# Fitting a minibinder to a DksA/TraR zinc finger protein

An acidic helix with exposed hydrophobic side chains poses a mixed problem: a partner has to cover greasy surface while accommodating carboxylates that prefer water. Such a helix, with a neighbouring strand and loop, formed the site on this target, a DksA/TraR C4-type zinc finger domain-containing protein from Candidatus Giovannonibacteria.

Target sequence: MAWDKYKASLLEEKSKLEKELSSIATKNPERPDEWEVKAPDMNPMVSDQSELADMFEELETQTGLEAQLEERLKHVNGALKRIEEDRFGKCSVCGKSIEEKRLDANPFAETCIKHMAR

Starting minibinder, 85 residues: SNLELKIKQIEALRKIREMIEEVAKKPPEEITLKEVKKLARDIKKMLKELRFSDSEILLVMKMAKGFFSGIDEELGDEVQKVINQ

Predicted structure:
Amino acid sequence: MAWDKYKASLLEEKSKLEKELSSIATKNPERPDEWEVKAPDMNPMVSDQSELADMFEELETQTGLEAQLEERLKHVNGALKRIEEDRFGKCSVCGKSIEEKRLDANPFAETCIKHMAR
Amino acid sequence: SNLELKIKQIEALRKIREMIEEVAKKPPEEITLKEVKKLARDIKKMLKELRFSDSEILLVMKMAKGFFSGIDEELGDEVQKVINQ
């Protein structure tokens, strides 16, 4: 099967995810594969309880968004690595080709339909 | 997993907000330096235990400091002392 279409799509998604992550997070200097949330655009000197709640809710929301984006980026990078290592599209359990319809729906798939984990 | 850690971190942020709000339910004149010091220490410990980075810890502690400084500068100063520890 031609992996070029999946590689192109994954590279485009990687670029979008890295742009989104960079807008809300920075890479951890001690753990370069991990991201940490930036300071929100808030005024931390505000003393009123509703503004405290707003600051925490913004931080919680950005932490959740960062976690979702980072998890998806990890899957994208894993798929790209499997392409580079000539392992993409091969079931990790039986070694047979993963169905094209499965890869079209989920390019992160590492197992064929028969060995799909529930 | 990293996702599970992030979920625990979000839960900790919610709890930290609740802890600050609980202290703030008192009239300002009834809030003591001792209880703000204990609160700030508990917040810092929770953040470290859940592997927040130093910059993330500083951000959350500054949010707490800013809040208490708005009530009374001495309360904010107490949080700052814990930040500096």

All structures and binding outcomes here were computed, and none was measured. Each round altered the parent, meaning the best design so far. Residues belong to the binder unless marked as the target's.

## Round 1: valine 60 to isoleucine

According to the structural model, valine 60 to isoleucine left binding about the same. The larger side chain, on helix 3, kept target Phe56 and reached target Leu59, but the binder's own Leu59 lost that partner, suggesting an even trade. Valine stayed.

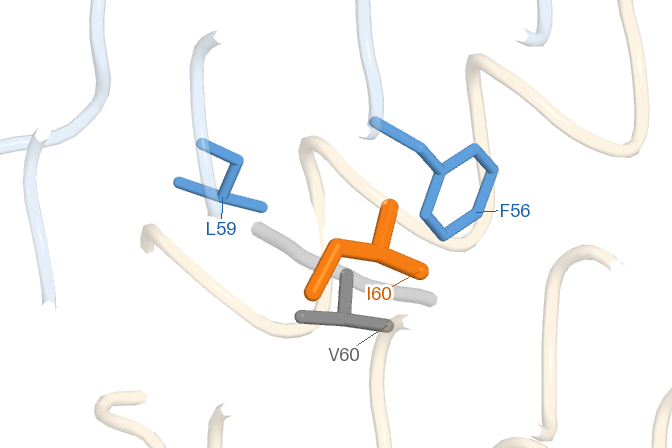
Valine 60 to isoleucine, with the old side chain gray, the new one orange, and target Phe56 and Leu59 blue. Each close-up shows one of several predicted models, with close polar atoms joined by dashes; a bond that most other predictions lack is treated as absent in the text.

## Round 2: serine 69 to tyrosine

The serine 69 to tyrosine variant was predicted to perform on par with the parent and was not kept. The ring rested against target Met45, which serine had only grazed, while Leu59 lost target Pro40.

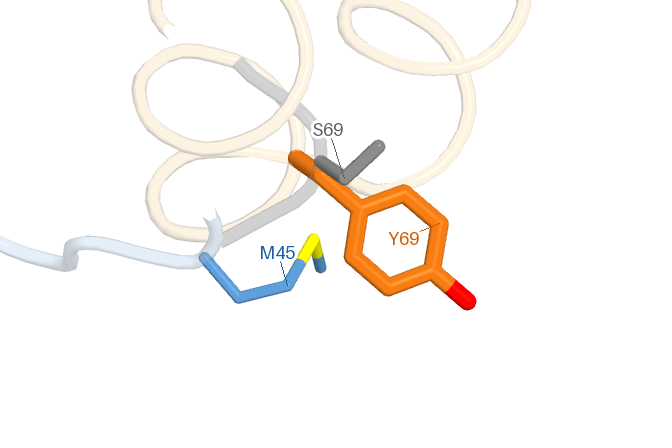
Serine 69 to tyrosine beside target Met45.

## Round 3: leucine 3 to glutamate, leucine 59 to isoleucine

This double mutant looked like a wash in the model, so the parent stood. Glu3, on helix 1, found no stable partner. Ile59, on helix 3, retained target Ala39 but gave up target Pro40 and Leu59.

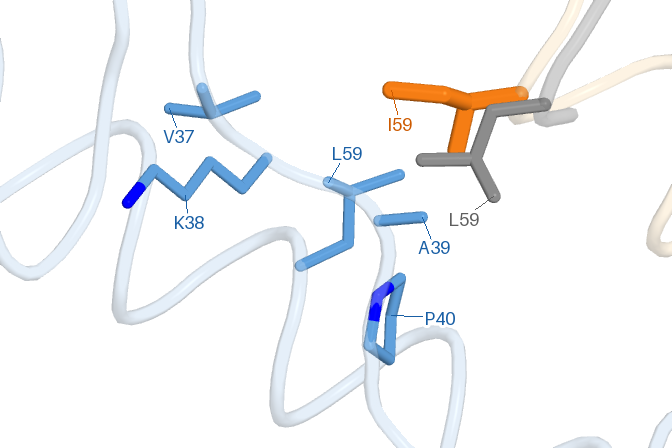
Leucine 59 to isoleucine near target Ala39, Pro40 and Leu59.

## Round 4: arginine 17 to lysine

With arginine 17 changed to lysine, predicted binding was maintained. Lysine still lay against target Ala53 and Phe56 but lost the salt bridge to target Glu57, suggesting that this charge pair contributed little. Arginine was retained.

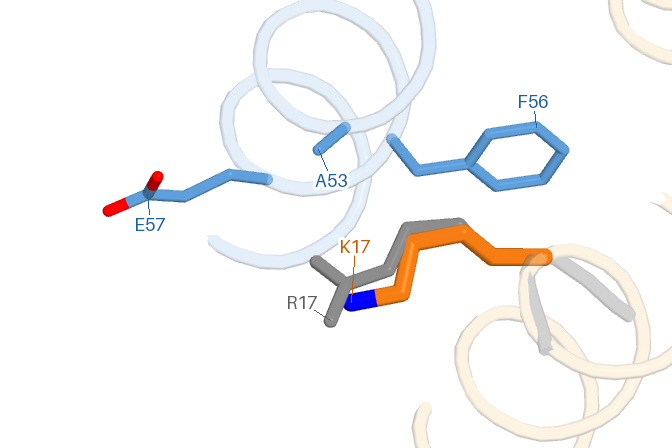
Arginine 17 to lysine with target Ala53, Phe56 and Glu57.

## Round 5: leucine 3 to methionine, leucine 13 to aspartate

Carrying both substitutions, the binder was severely impaired in predicted binding and was discarded. The model could not place it reliably. In the parent, Leu3 was peripheral, whereas Leu13 nestled against target Phe56, Leu59 and Glu60. Burying a carboxylate there was the likelier problem, though it was not tested alone.

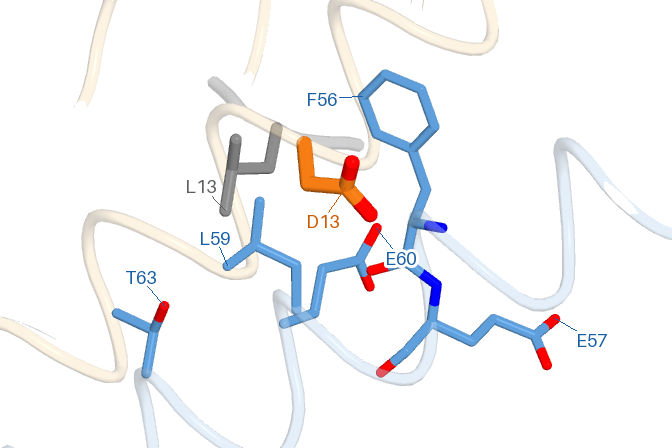
Leucine 13 to aspartate, laid onto the parent's pose, near target Phe56, Leu59 and Glu60.

## Round 6: methionine 63 to leucine

According to the model, methionine 63 to leucine increased binding, and this variant became the parent. The helix 3 side chain kept target Met55 and exchanged target Phe56 for target Met42 and Pro44. Branched leucine may have fitted the target's loop well enough to outweigh hydrogen bonds lost by Ser53 and Glu56.

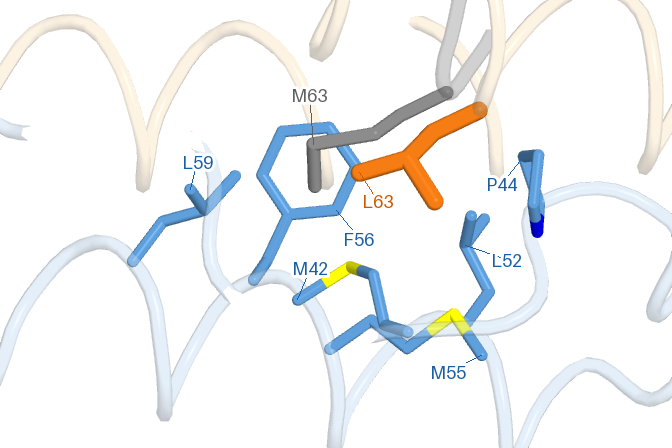
Methionine 63 to leucine among target Met42, Pro44, Met55 and Phe56.

## Round 7: lysine 6 to arginine, glutamate 56 to isoleucine

This variant was predicted to outperform the parent, and both substitutions were carried forward. Arg6 preserved lysine's hydrogen bond to the backbone of target Trp35 and its salt bridge to target Glu66, adding a bridge to target Glu70 and packing against target Val37. Glu56 had leaned on target Val37, whereas Ile56 met target Lys38 and Ala39. Arginine's broad charged tip, the removal of an acid near an acidic target, or both may have helped.

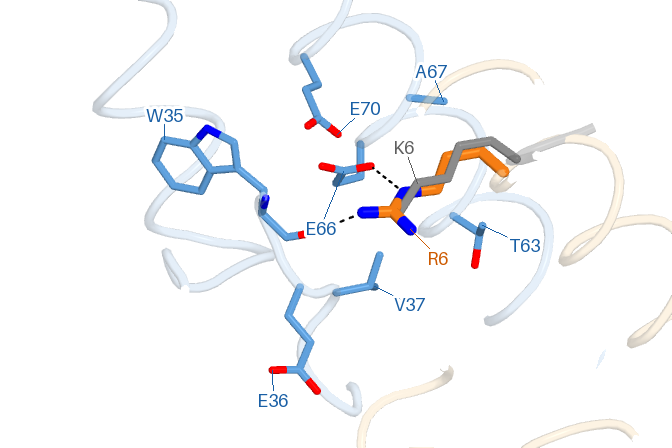
Lysine 6 to arginine with target Trp35, Val37, Glu66 and Glu70.

## Round 8: leucine 13 to glutamine, arginine 51 to tyrosine

In the model, this pair looked like a step backward and was dropped. Gln13 hydrogen-bonded to target Thr63 but lost target Phe56. In the binder's loop, Tyr51 removed a repulsion with target Arg31 but also a salt bridge to target Glu34. Either substitution could have been responsible.

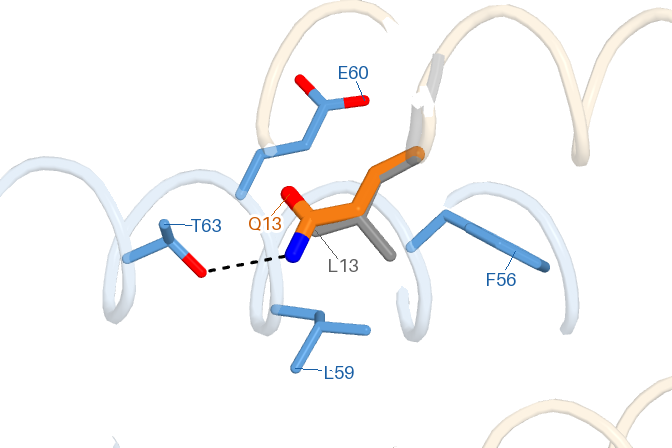
Leucine 13 to glutamine with target Phe56, Leu59, Glu60 and Thr63.

## Round 9: glutamine 9 to methionine, serine 55 to lysine

With these substitutions applied, predicted binding was reduced, and neither was kept. Before and after, position 9 only brushed target Thr63, and position 55 target Ala39. Ser53 lost a hydrogen bond to the backbone of target Val37, but the contacts otherwise explained little.

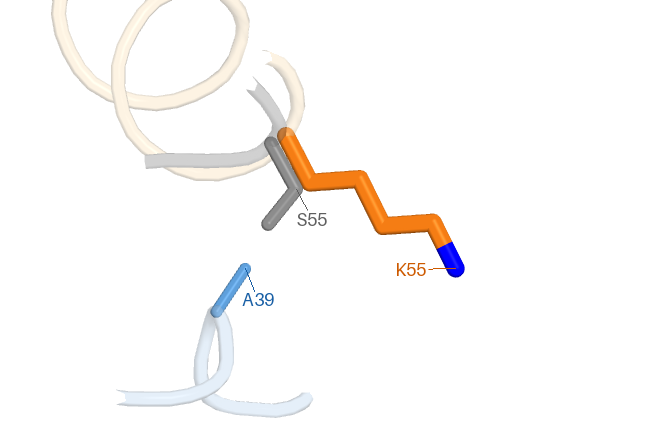
Serine 55 to lysine beside target Ala39.

## Round 10: glutamate 21 to alanine

Carrying glutamate 21 to alanine, the binder was essentially unchanged in predicted binding. Shortening this helix 1 side chain removed most of its contact with target Gln49, which therefore seemed dispensable. The parent stood.

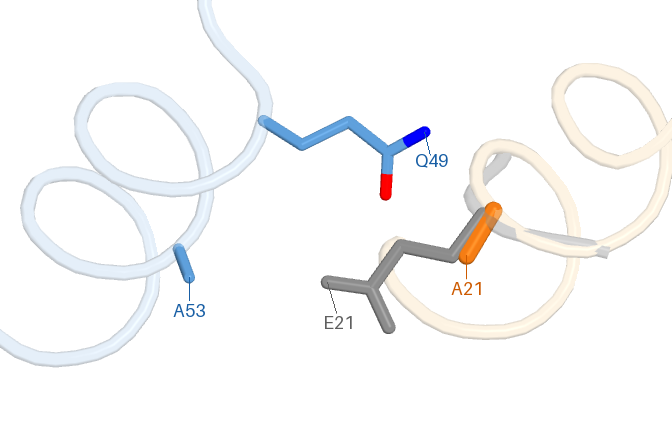
Glutamate 21 to alanine near target Gln49 and Ala53.

## Round 11: arginine 17 to asparagine, leucine 59 to glutamate

The model indicated that this pair decreased binding, so it was set aside. Asn17 kept target Ala53 and Phe56 and added a hydrogen bond to target Gln49. Glu59 lost target Pro40 and Pro44, and Lys62 and Leu63 also let go of the latter. A charge probably suited this nonpolar patch poorly, although Asn17 may have contributed.

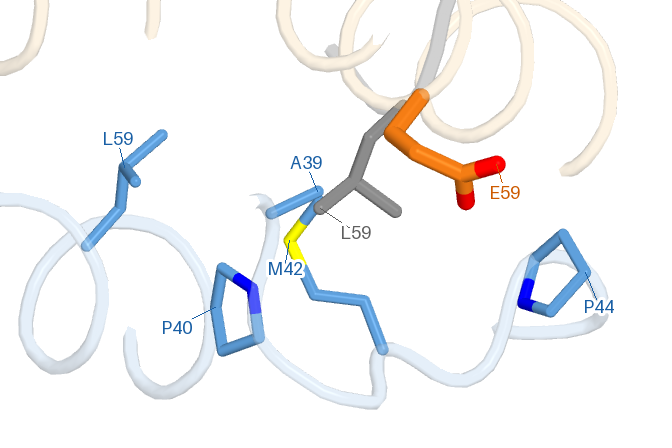
Leucine 59 to glutamate with target Ala39, Pro40, Met42 and Pro44.

## Round 12: leucine 59 to methionine

Against the target, the leucine 59 to methionine variant was predicted to perform better, and it became the parent. Met59 kept target Ala39, Met42 and Pro44 while releasing target Pro40, and Leu63 gained target Phe56. Flexible methionine perhaps let its neighbour settle against that ring.

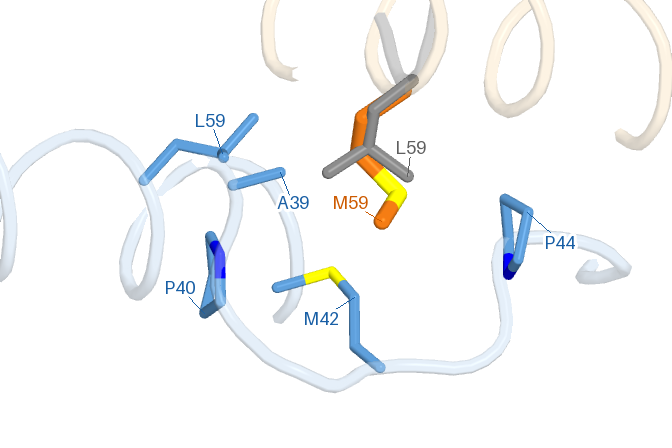
Leucine 59 to methionine with target Ala39, Pro40, Met42 and Pro44.

## Round 13: asparagine 2 to serine, isoleucine 20 to phenylalanine

This mutant looked like a setback in the prediction and was not adopted. Ser2 kept the hydrogen bond to target Glu70 but lost asparagine's packing there. Phe20 reached target Leu52 as well as target Phe56, while Met59 lost target Pro44 and Phe67 lost target Ser47. The bulky ring may have displaced helix 3, but its effect was not isolated.

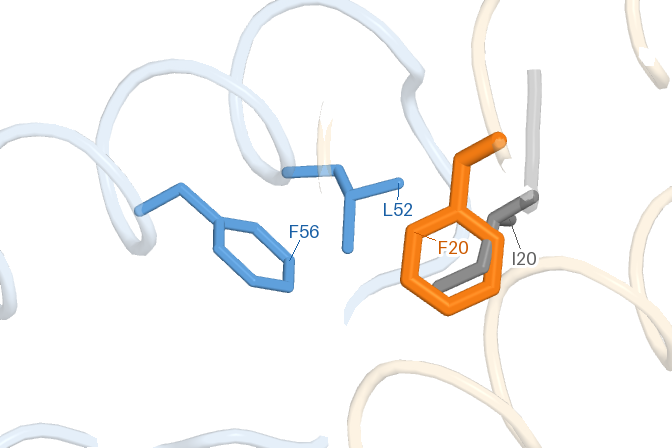
Isoleucine 20 to phenylalanine beside target Leu52 and Phe56.

## Round 14: arginine 6 to phenylalanine

With arginine 6 changed to phenylalanine, expected binding fell sharply, so arginine stayed. The ring lay against target Thr63, Gly64 and Ala67 but could not replace the salt bridges or the hydrogen bond to target Trp35, the probable cause of the decline. Asn2 also lost its bond to target Glu70.

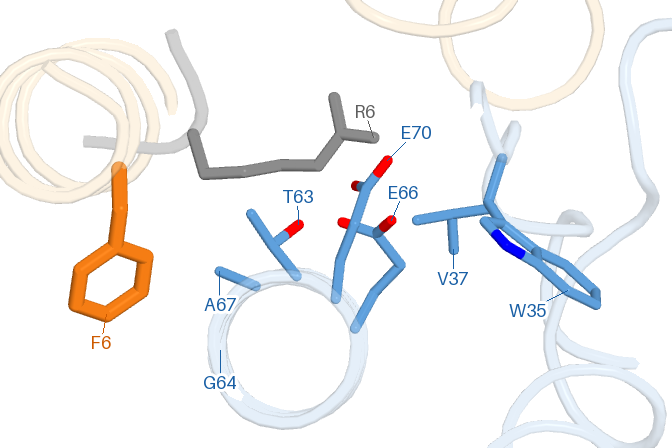
Arginine 6 to phenylalanine among target Trp35, Thr63, Glu66, Ala67 and Glu70.

## Round 15: phenylalanine 67 to tyrosine

Carrying phenylalanine 67 to tyrosine, the binder roughly matched the parent in computed binding. Both residues covered target Ser47, Asp48, Gln49 and Leu52 and made a backbone hydrogen bond with target Val46. The hydroxyl found no new partner, and phenylalanine remained.

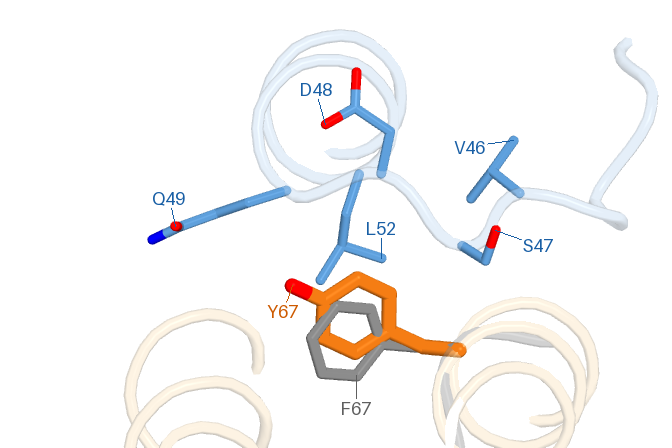
Phenylalanine 67 to tyrosine with target Val46, Ser47, Asp48, Gln49 and Leu52.

## Round 16: valine 60 to isoleucine

According to the model, valine 60 to isoleucine decreased binding in this parent and was rejected. Isoleucine again added target Leu59, but now Leu63 lost target Phe56 and Ser55 lost its hydrogen bond to the backbone of target Ala39. The remodelled helix 3 apparently had less room for a once-neutral substitution.

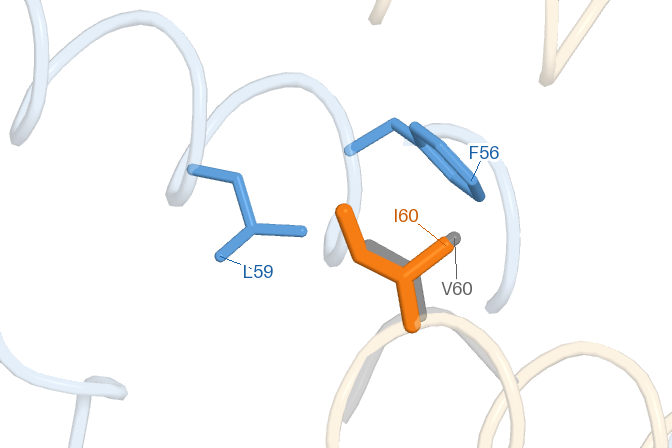
Valine 60 to isoleucine beside target Phe56 and Leu59.

## Round 17: arginine 6 to tyrosine

The arginine 6 to tyrosine variant was predicted to perform far worse than the parent and was discarded. Tyr6 retained only target Ala67, and Asn2 again lost its bond to target Glu70. A hydroxyl on the ring seemed no substitute for arginine's polar network.

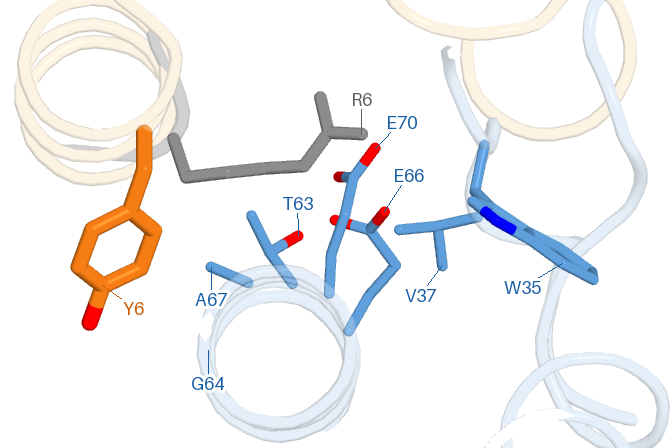
Arginine 6 to tyrosine among target Trp35, Glu66, Ala67 and Glu70.

## Round 18: leucine 3 to methionine, glutamine 9 to leucine

This pair looked like a large step backward in the model, and the parent stood. Met3 and Leu9 turned glancing contacts into packing against target Ala67 and Thr63, respectively, and hydrogen bonds appeared elsewhere. Arg6 lost target Val37 and Ser53 its packing against target Glu36, but the contacts did not explain so large a decline.

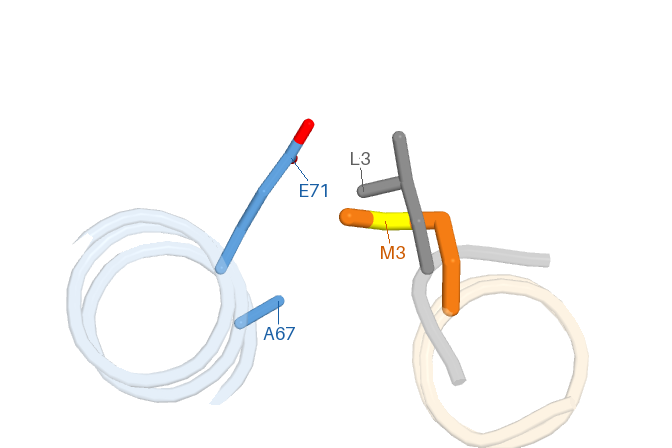
Leucine 3 to methionine near target Ala67 and Glu71.

## The resulting design

The best design came from round 12. It combined lysine 6 to arginine, glutamate 56 to isoleucine, leucine 59 to methionine and methionine 63 to leucine. Its predicted binding was far better than the starting design's, and its interface was modelled confidently.

Final sequence: SNLELRIKQIEALRKIREMIEEVAKKPPEEITLKEVKKLARDIKKMLKELRFSDSIILMVMKLAKGFFSGIDEELGDEVQKVINQ

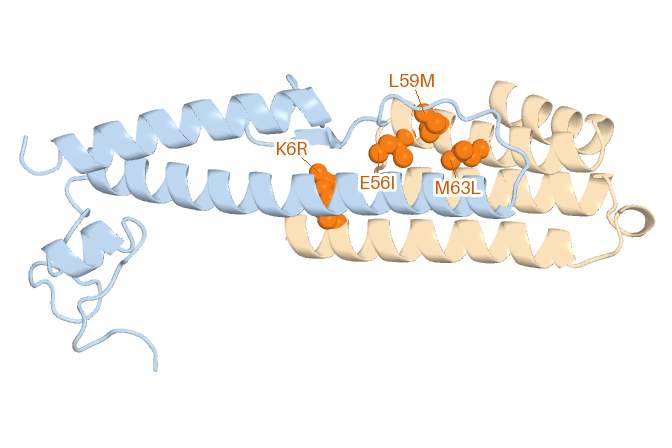
The final complex, with the target pale blue, the binder pale orange and the substituted side chains as orange spheres.

## What this target wants from a binder

On helix 1, the predictions favored arginine at position 6, linking target Glu66, Glu70 and the backbone of target Trp35. They also favored nonpolar cover for target Phe56, supplied by Leu13, Ile16, Ile20, Val60 and the long side chain of Arg17, where lysine served about equally well.

On helix 3, they favored flexible methionine at 59 and leucine at 63 against the target's loop, with isoleucine at 56 supported only alongside Arg6. Either phenylalanine or tyrosine suited position 67.

The predictions disfavored aromatic rings at 6 and, once helix 3 had changed, extra bulk at 60. Paired substitutions also cautioned, less conclusively, against polar residues at 13, an acid at 59, a ring at 20, methionine at 3 and hydrophobic residues at 9. Added contacts alone were a poor guide to predicted binding, since they often came with losses elsewhere.